A tyrosine, with its broad ring and polar hydroxyl, stands out among the leucines and alanines of a mostly helical site on the iron-containing alcohol dehydrogenase from Planctomycetota bacterium. This site is the target of a 91-residue minibinder. All structures and outcomes here are computed predictions, and none has been measured.

Target sequence: MAARTDTAYGSLMAGMALASARLGVVHGLAHPLGVRYDIPHGLVCGVLLPAAIRLNYGHAKDKYDLLSHIAGKPLAAYATELLVKVGMPTDLRAYRIPESDLPAIVADAMPSGSLKANAKKVTDEDVVWMLRQVV

Starting binder, the first reference: SSSREERFIEEVKEVIREMSDGDFLDELDEEVREAVERLREAVESGAPISEIKAALRALIQPQVFFLLQNEDNDEAWPVFGRAAEALNALQ

In silico complex, binder last:
């Protein structure tokens, strides 16, 4: 493992774990997923980040466009690339989360203070959409 | 053009000054401070524009998630915006 890549990706992982209130949907959804399926919190946050970027993009489009320009590619794709570089999964399919569980996961996530703090107002349909990207 | 390159260098110098003097960067790790120093050295030594562009991109690209987490940081966003616009102007 390359020593310098660990530091850069360590900063990415810390950032995902400390995601801003404006990306509160990440923490609000990561908590019930982690508890329900015994998934490390940081892993769930990282896997959810690309979908959360897509969800919030229109709320602050000028800032997200700048970030994509700095990244040299669409920001959600850049986040996925970094997951791959650190050897993290890009979805939760290995956990075999049953589709029949999705309504319960949504119900657990919607009351979350973190989810309510998300910059874009998050609906049940948004949470379902996010789950469909990774489950 | 030589004129575009001169403006690019002046914008890079301003980015270096802002990052060296700004309190917001005290929260960033040693790698960021090292990247600022590498960029400064490239500018001061008169390195080719391509090397200065690469050093500037290497400084700002890893920080996209810092900015994402700090959407309301009015000190940081203009600095990274300046750097990104400078890179774009030479495309």
């Amino acid at each position: 493992m390359a020593a310098r890549t660990d530091t850069a990706y360590g900063s990415l992982m810390a950032g995902m774990a400390l995601a801003s209130a404006r990306l509160g949907v990440v923490h609000g959804l990561a908590h019930p997923l982690g508890v329900r399926y015994d998934i490390p919190h940081g892993l769930v946050c990282g896997v959810l980040l690309p979908a959360a970027i897509r969800l919030n993009y229109g709320h602050a489009k000028d800032k997200y466009d700048l970030l994509s320009h700095i990244a040299g590619k669409p920001l959600a794709a850049y986040a996925t690339e970094l997951l791959v570089k650190v050897g993290m999964p890009t979805d939760l399919r290995a956990y075999r989360i049953p589709e029949s569980d999705l309504p319960a996961i949504v119900a657990d996530a919607m009351p979350s203070g973190s989810l309510k703090a998300n910059a874009k107002k998050v609906t049940d349909e948004d949470v379902v959409w996010m789950l469909r990207q990774v489950v | 053009s030589s004129s575009r390159e001169e403006r690019f260098i002046e914008e890079v110098k301003e980015v270096i000054r802002e990052m060296s003097d700004g309190d917001f960067l005290d929260e960033l790790d040693e790698e960021v401070r090292e990247a600022v120093e590498r960029l400064r050295e490239a500018v001061e030594s008169g390195a080719p524009i391509s090397e200065i562009k690469a050093a500037l991109r290497a400084l700002i690209q890893p920080q996209v998630f810092f900015l994402l987490q700090n959407e309301d940081n009015d000190e940081a966003w203009p600095v990274f915006g300046r750097a990104a616009e400078a890179l774009n102007a030479l495309q």

Each mutant alters the binder and is compared with the reference, the best design so far.

## Mutant 1: I60R/Q61A/Q63A

I60R/Q61A/Q63A, in helix 4, is more likely to bind, by the model, and becomes the reference. Binder I60 lay against target I70, while binder Q61 hydrogen-bonded to the backbone of target I70 and A71. Now R60 bonds to that I70 backbone, and the backbone of binder A61 bonds to target Y78. Binder A63 only grazes the target. The pose shifts, bringing binder F65 onto target G15, M16 and A19. No single mutation can take the credit.

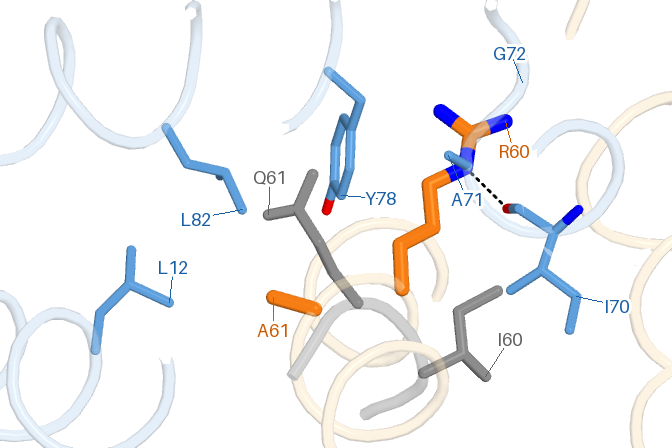
Q61A and I60R near target I70, A71 and Y78, with the old binder overlaid on the new pose: old side chains gray, new ones orange, target residues blue. These views use one predicted model apiece and draw its polar contacts as dashes; the text goes by what most predictions agree on, which may be fewer bonds.

## Mutant 2: F80V/G81S/N88R

The model rates F80V/G81S/N88R, in helix 5, less likely to bind. Binder N88 hydrogen-bonded to the side chain and backbone of target H69, whereas R88 merely rests against it. Binder V80 loses a faint touch on target I70, and binder S81 stays marginal. The lost bonds may matter, but the effects cannot be separated.

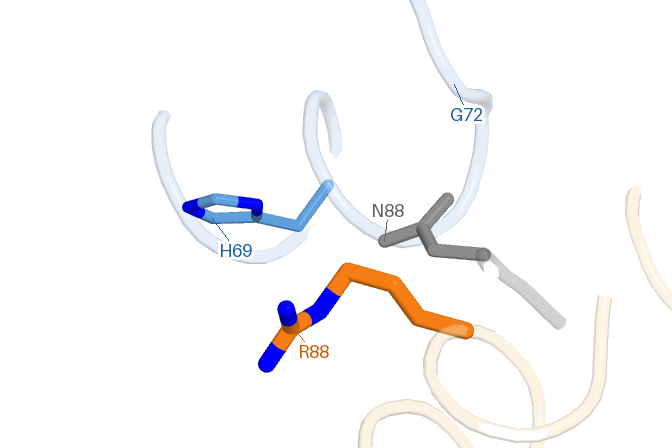
N88R beside target H69 and G72.

## Mutant 3: A61Q/E85K/L87I

With A61Q/E85K/L87I, binding is predicted to be less likely. Glutamine at 61 reaches target L12 but loses the backbone bond to target Y78. In helix 5, binder K85 gives up a light touch on target H69, while binder I87 settles against target I70. Position 61 may prefer a small residue, though this mutant does not isolate it.

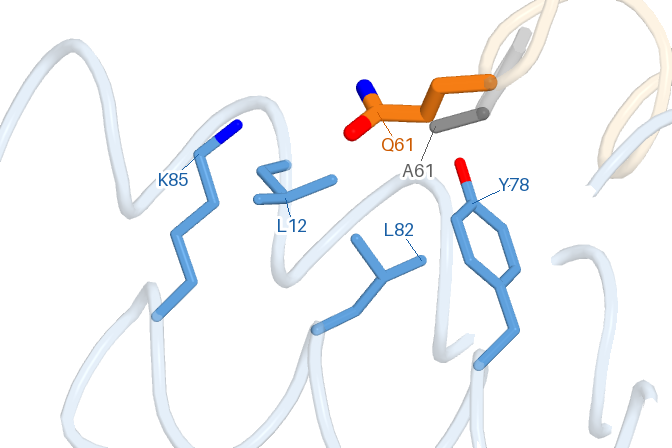
A61Q among target L12, Y78 and L82.

## Mutant 4: W77M

W77M, in helix 5, is less likely to bind, by the model. The tryptophan covers target K63, L66 and L67, but methionine reaches only L66. A broad ring probably shields these leucines and the lysine's hydrocarbon stem better than a thin chain can.

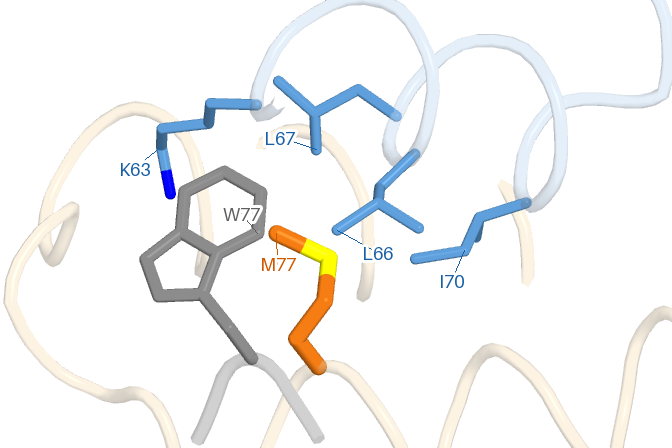
W77M facing target K63, L66 and L67.

## Mutant 5: L68M

The model finds L68M, in helix 4, more likely to bind, so it is carried forward. Leucine touched target A19 and L67, and methionine keeps only A19. Nearby, however, binder A61 gains target L82 and binder V64 gains target A71. The flexible, unbranched side chain may let the helix seat better.

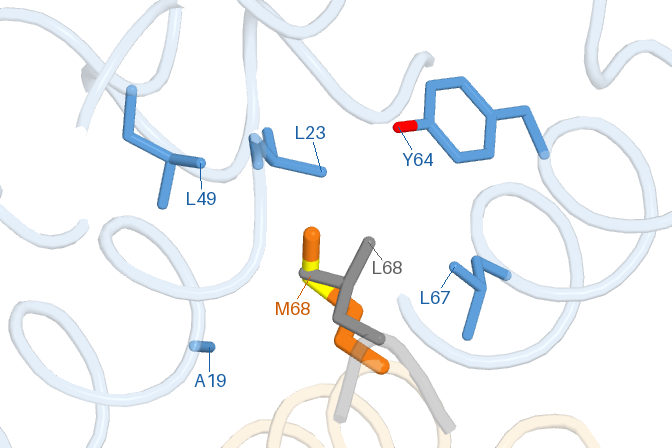
L68M near target A19, L23 and L67.

## Mutant 6: A61T

A61T makes binding less likely in the model. Threonine keeps alanine's contacts with target Y78 and L82, adds a hydrogen bond to Y78 and reaches target L12. These gains do not explain the outcome. One possibility is that a residue branched close to its backbone suits this helical position poorly.

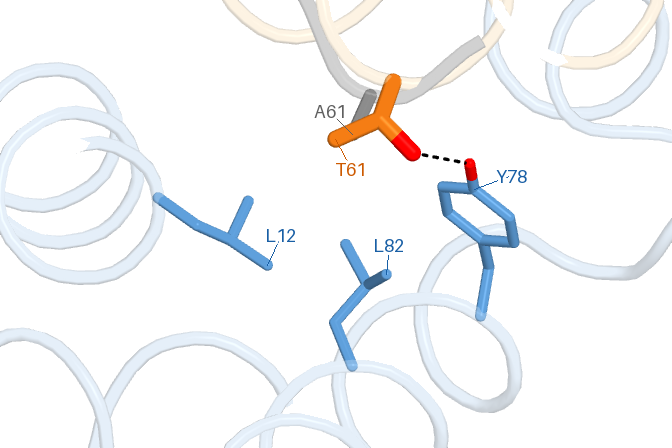
A61T beside target L12, Y78 and L82.

## Mutant 7: M68R

M68R is far less likely to bind, by the model. Methionine rested on target A19, but with arginine the binder cannot be placed reliably, so its contacts are unknown. Burying a charge in these nonpolar surroundings is a plausible cause.

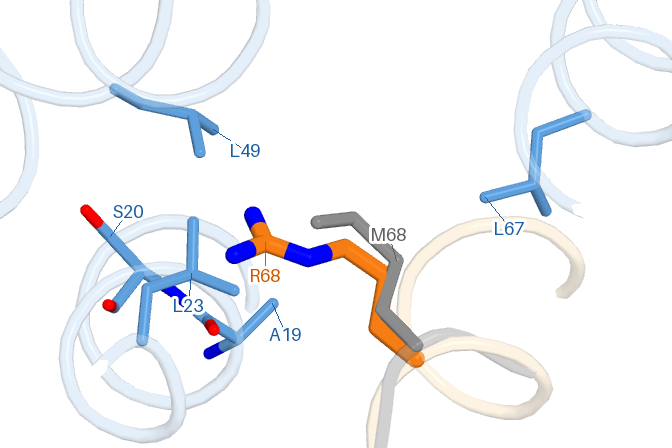
M68R overlaid on the earlier design's pose, near target A19, L23, L49 and L67.

## Mutant 8: V36I/V64I/E75A

By the model, V36I/V64I/E75A is more likely to bind, and it becomes the reference. In helix 4, binder V64 touched target I70 and A71; isoleucine keeps both and adds target L67, L75 and Y78. Binder positions 36 (helix 3) and 75 (helix 5) make no lasting target contact before or after. Fuller nonpolar packing at 64 is a reasonable inference, but it is not tested alone.

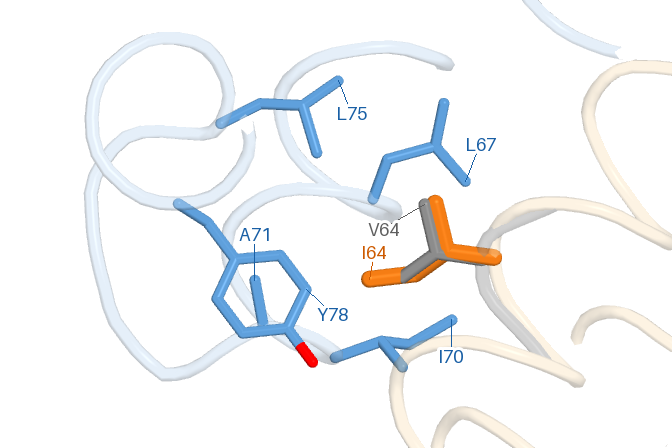
V64I among target L67, I70, A71, L75 and Y78.

## Mutant 9: R60H

R60H leaves the design far less likely to bind, by the model. Arginine hydrogen-bonds to the backbone of target I70 and A71, while histidine bonds only to I70. Binder N88 also loses its bond to target H69. Arginine's reach and forked tip probably suit these neighboring backbone carbonyls.

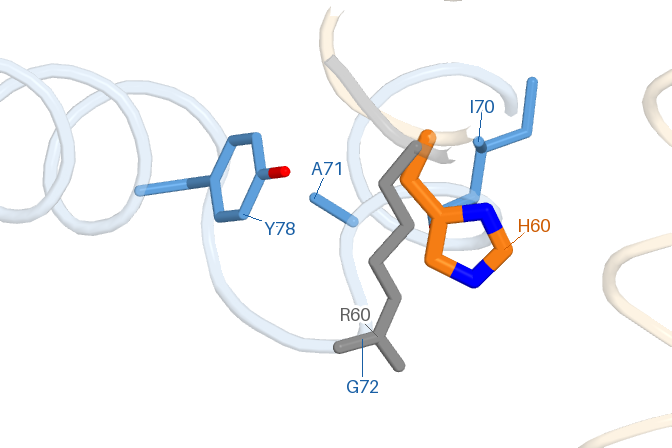
R60H beside target I70, A71 and G72.

## Mutant 10: F65E

The model judges F65E, in helix 4, far less likely to bind. Phenylalanine spans target L12, G15, M16, A19 and L82, whereas glutamate touches only G15. Glycine and alanine probably leave a shallow, greasy hollow that suits a ring and offers a charge little compensation for losing water.

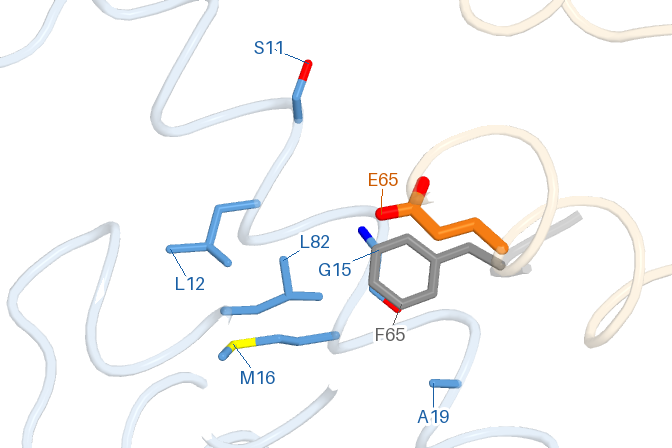
F65E facing target L12, G15, M16, A19 and L82.

## Mutant 11: R60Y/F65Y/N88D

For R60Y/F65Y/N88D, predicted binding is far less likely. Binder Y60 leans on target I70 without arginine's backbone bonds, and binder Y65 loses target A19 and L82. Binder D88 bonds to the side chain of target H69 instead of its backbone. The hydroxyl at 65 may fit badly, but any of these changes could contribute.

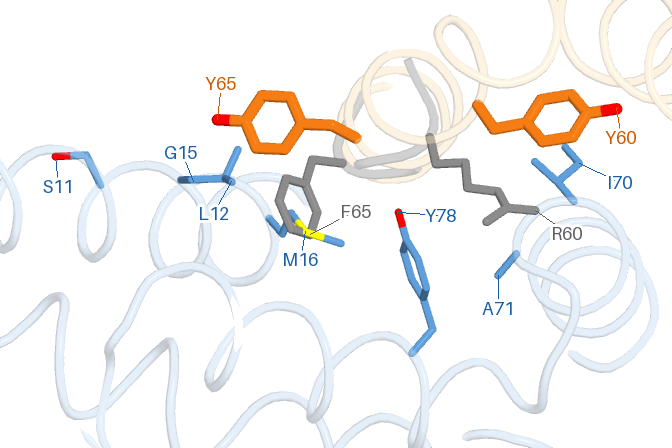
F65Y and R60Y with target L12, G15, M16, I70 and A71.

## Mutant 12: E31N

E31N, in helix 3, is about as likely to bind as the reference, by the model, and is not kept. Glutamate hydrogen-bonds to target S11, which the shorter asparagine only brushes. That bond seems to contribute little.

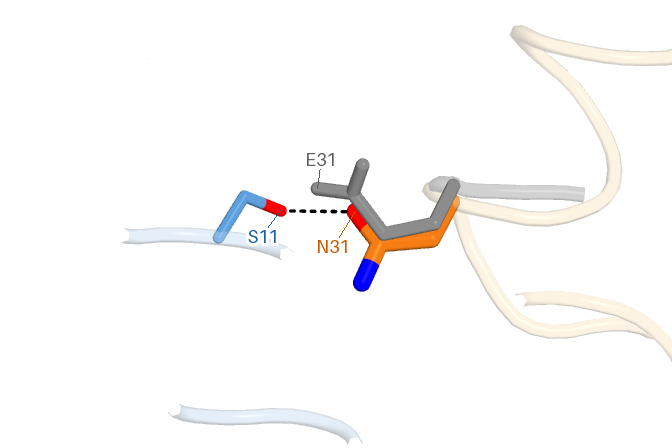
E31N beside target S11.

## Mutant 13: F80Y

In the model, F80Y is far less likely to bind. Either ring just skims target I70, so direct contacts do not explain the drop. Elsewhere, binder R60 loses its bond to target A71, and binder E71 its salt bridge to target K63. Phenylalanine may help hold the binder's own helices in position.

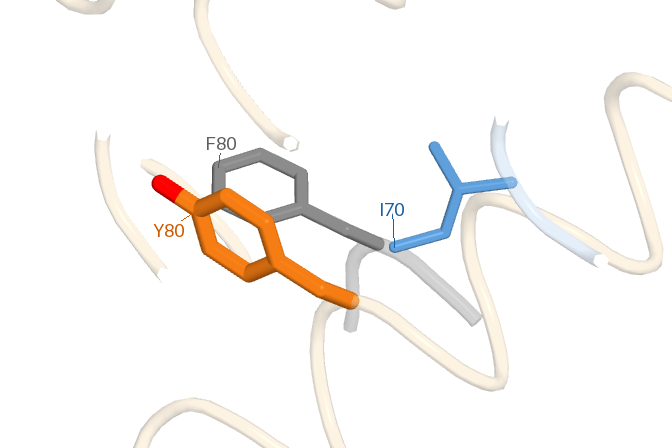
F80Y near target I70.

## Mutant 14: F65I/W77Q/A84N

F65I/W77Q/A84N comes out of the model far less likely to bind. Binder I65 retains only target G15 and M16, and binder Q77 scarcely meets the surface that tryptophan covered. In helix 5, binder N84 trades packing against target H69 for a bond to its backbone. Losing the aromatic rings probably outweighs that bond, consistent with the single mutations at 65 and 77.

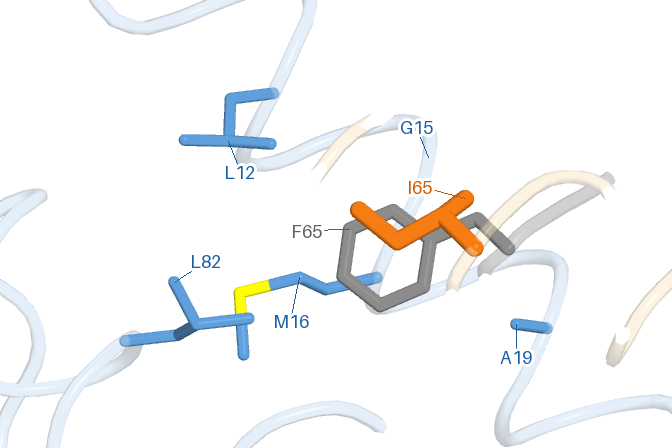
F65I facing target L12, G15, M16, A19 and L82.

## Mutant 15: R60Y

R60Y alone is far less likely to bind, by the model. Tyrosine lies against target I70, but the hydrogen bonds to the backbone of target I70 and A71 disappear. This part of mutant 11 is therefore enough for a large drop. As with histidine, ring packing seems a poor substitute for arginine's bonds.

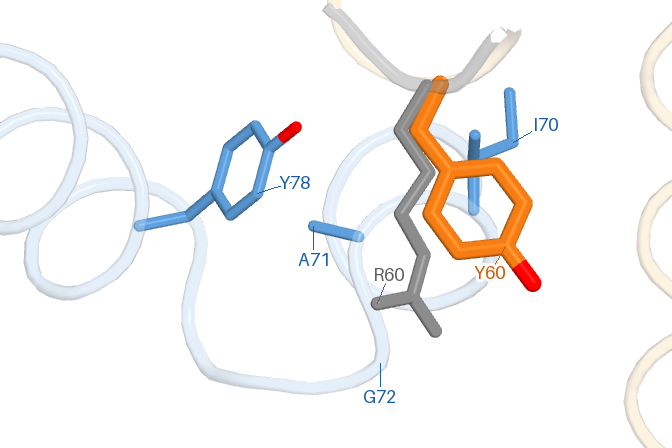
R60Y beside target I70, A71 and Y78.

## Mutant 16: F65T/L67F/A84W

The model makes F65T/L67F/A84W far less likely to bind. Binder T65 keeps only target M16. Binder F67, in helix 4, stays on target L67 and adds a backbone bond to target K63, while binder W84 loses target H69. The pose moves, and binder A61 parts from target Y78 and L82. Added bulk elsewhere apparently cannot replace the ring at 65, and may itself interfere.

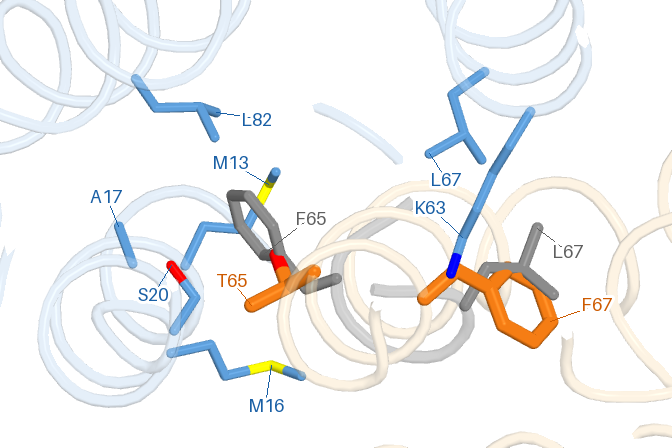
F65T and L67F with target M16, K63, L67 and L82.

## Mutant 17: M68F

With M68F, the design is less likely to bind, by the model. Phenylalanine keeps target A19 and adds target L23, L67 and L75, while binder Q69 loses target A19. The wider contact does not account for the result; a rigid ring may displace its neighbors where methionine can bend.

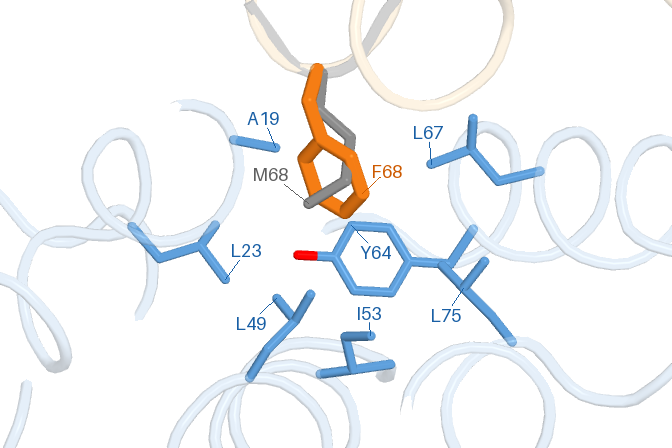
M68F among target A19, L23, L67 and L75.

## Mutant 18: I64W/Q69N/E71D

I64W/Q69N/E71D is predicted to be far less likely to bind. Binder W64 gains target L82 but loses target I70 and A71. Binder N69, in helix 4, adds a bond to the backbone of target A19, and binder D71, in the following loop, adds a salt bridge to target R22. Meanwhile, binder A61 loses target Y78 and L82. Tryptophan may be too bulky here, though its effect is not isolated.

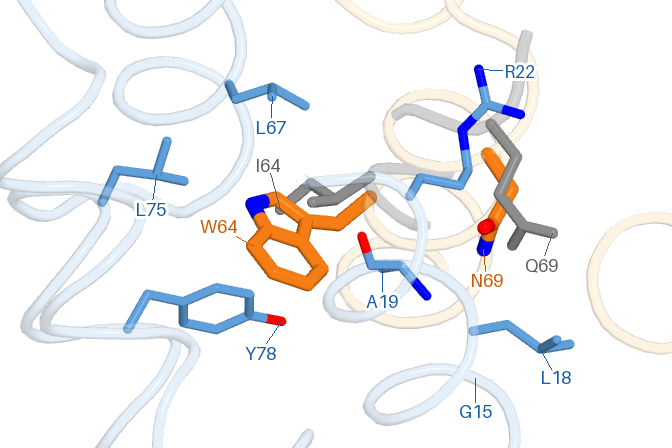
I64W and Q69N with target A19, R22, L67, L75 and Y78.

## What the target wants

The best design is mutant 8, which carries V36I/I60R/Q61A/Q63A/V64I/L68M/E75A. By the model, it is far more likely to bind than the starting binder, and its interface is predicted with confidence.

Final sequence: SSSREERFIEEVKEVIREMSDGDFLDELDEEVREAIERLREAVESGAPISEIKAALRALRAPAIFFLMQNEDNDAAWPVFGRAAEALNALQ

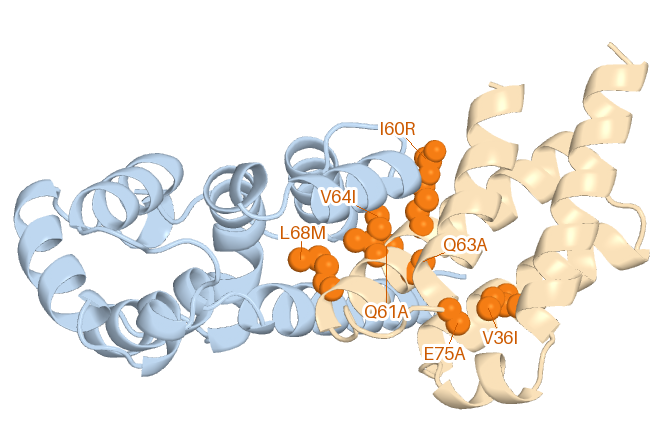
The final complex, with the target pale blue, the binder pale orange and side chains that differ from the start as orange spheres.

The predictions favor a closely fitted, largely nonpolar face on binder helix 4: phenylalanine at 65 over target G15 and its neighbors, small alanine at 61 beside target Y78, a medium aliphatic residue such as isoleucine at 64, and flexible methionine at 68. Arginine at 60 supplies hydrogen bonds to the target backbone at I70 and A71. On helix 5, they favor tryptophan at 77 across target K63, L66 and L67, phenylalanine at 80 and, less certainly, asparagine at 88 beside target H69.

They disfavor glutamate at 65, arginine at 68, rings at 60 or 68, larger residues at 61, a thinner side chain at 77 and an added hydroxyl at 80. Extra contacts alone are a poor guide, since both A61T and M68F add them and still make predicted binding less likely.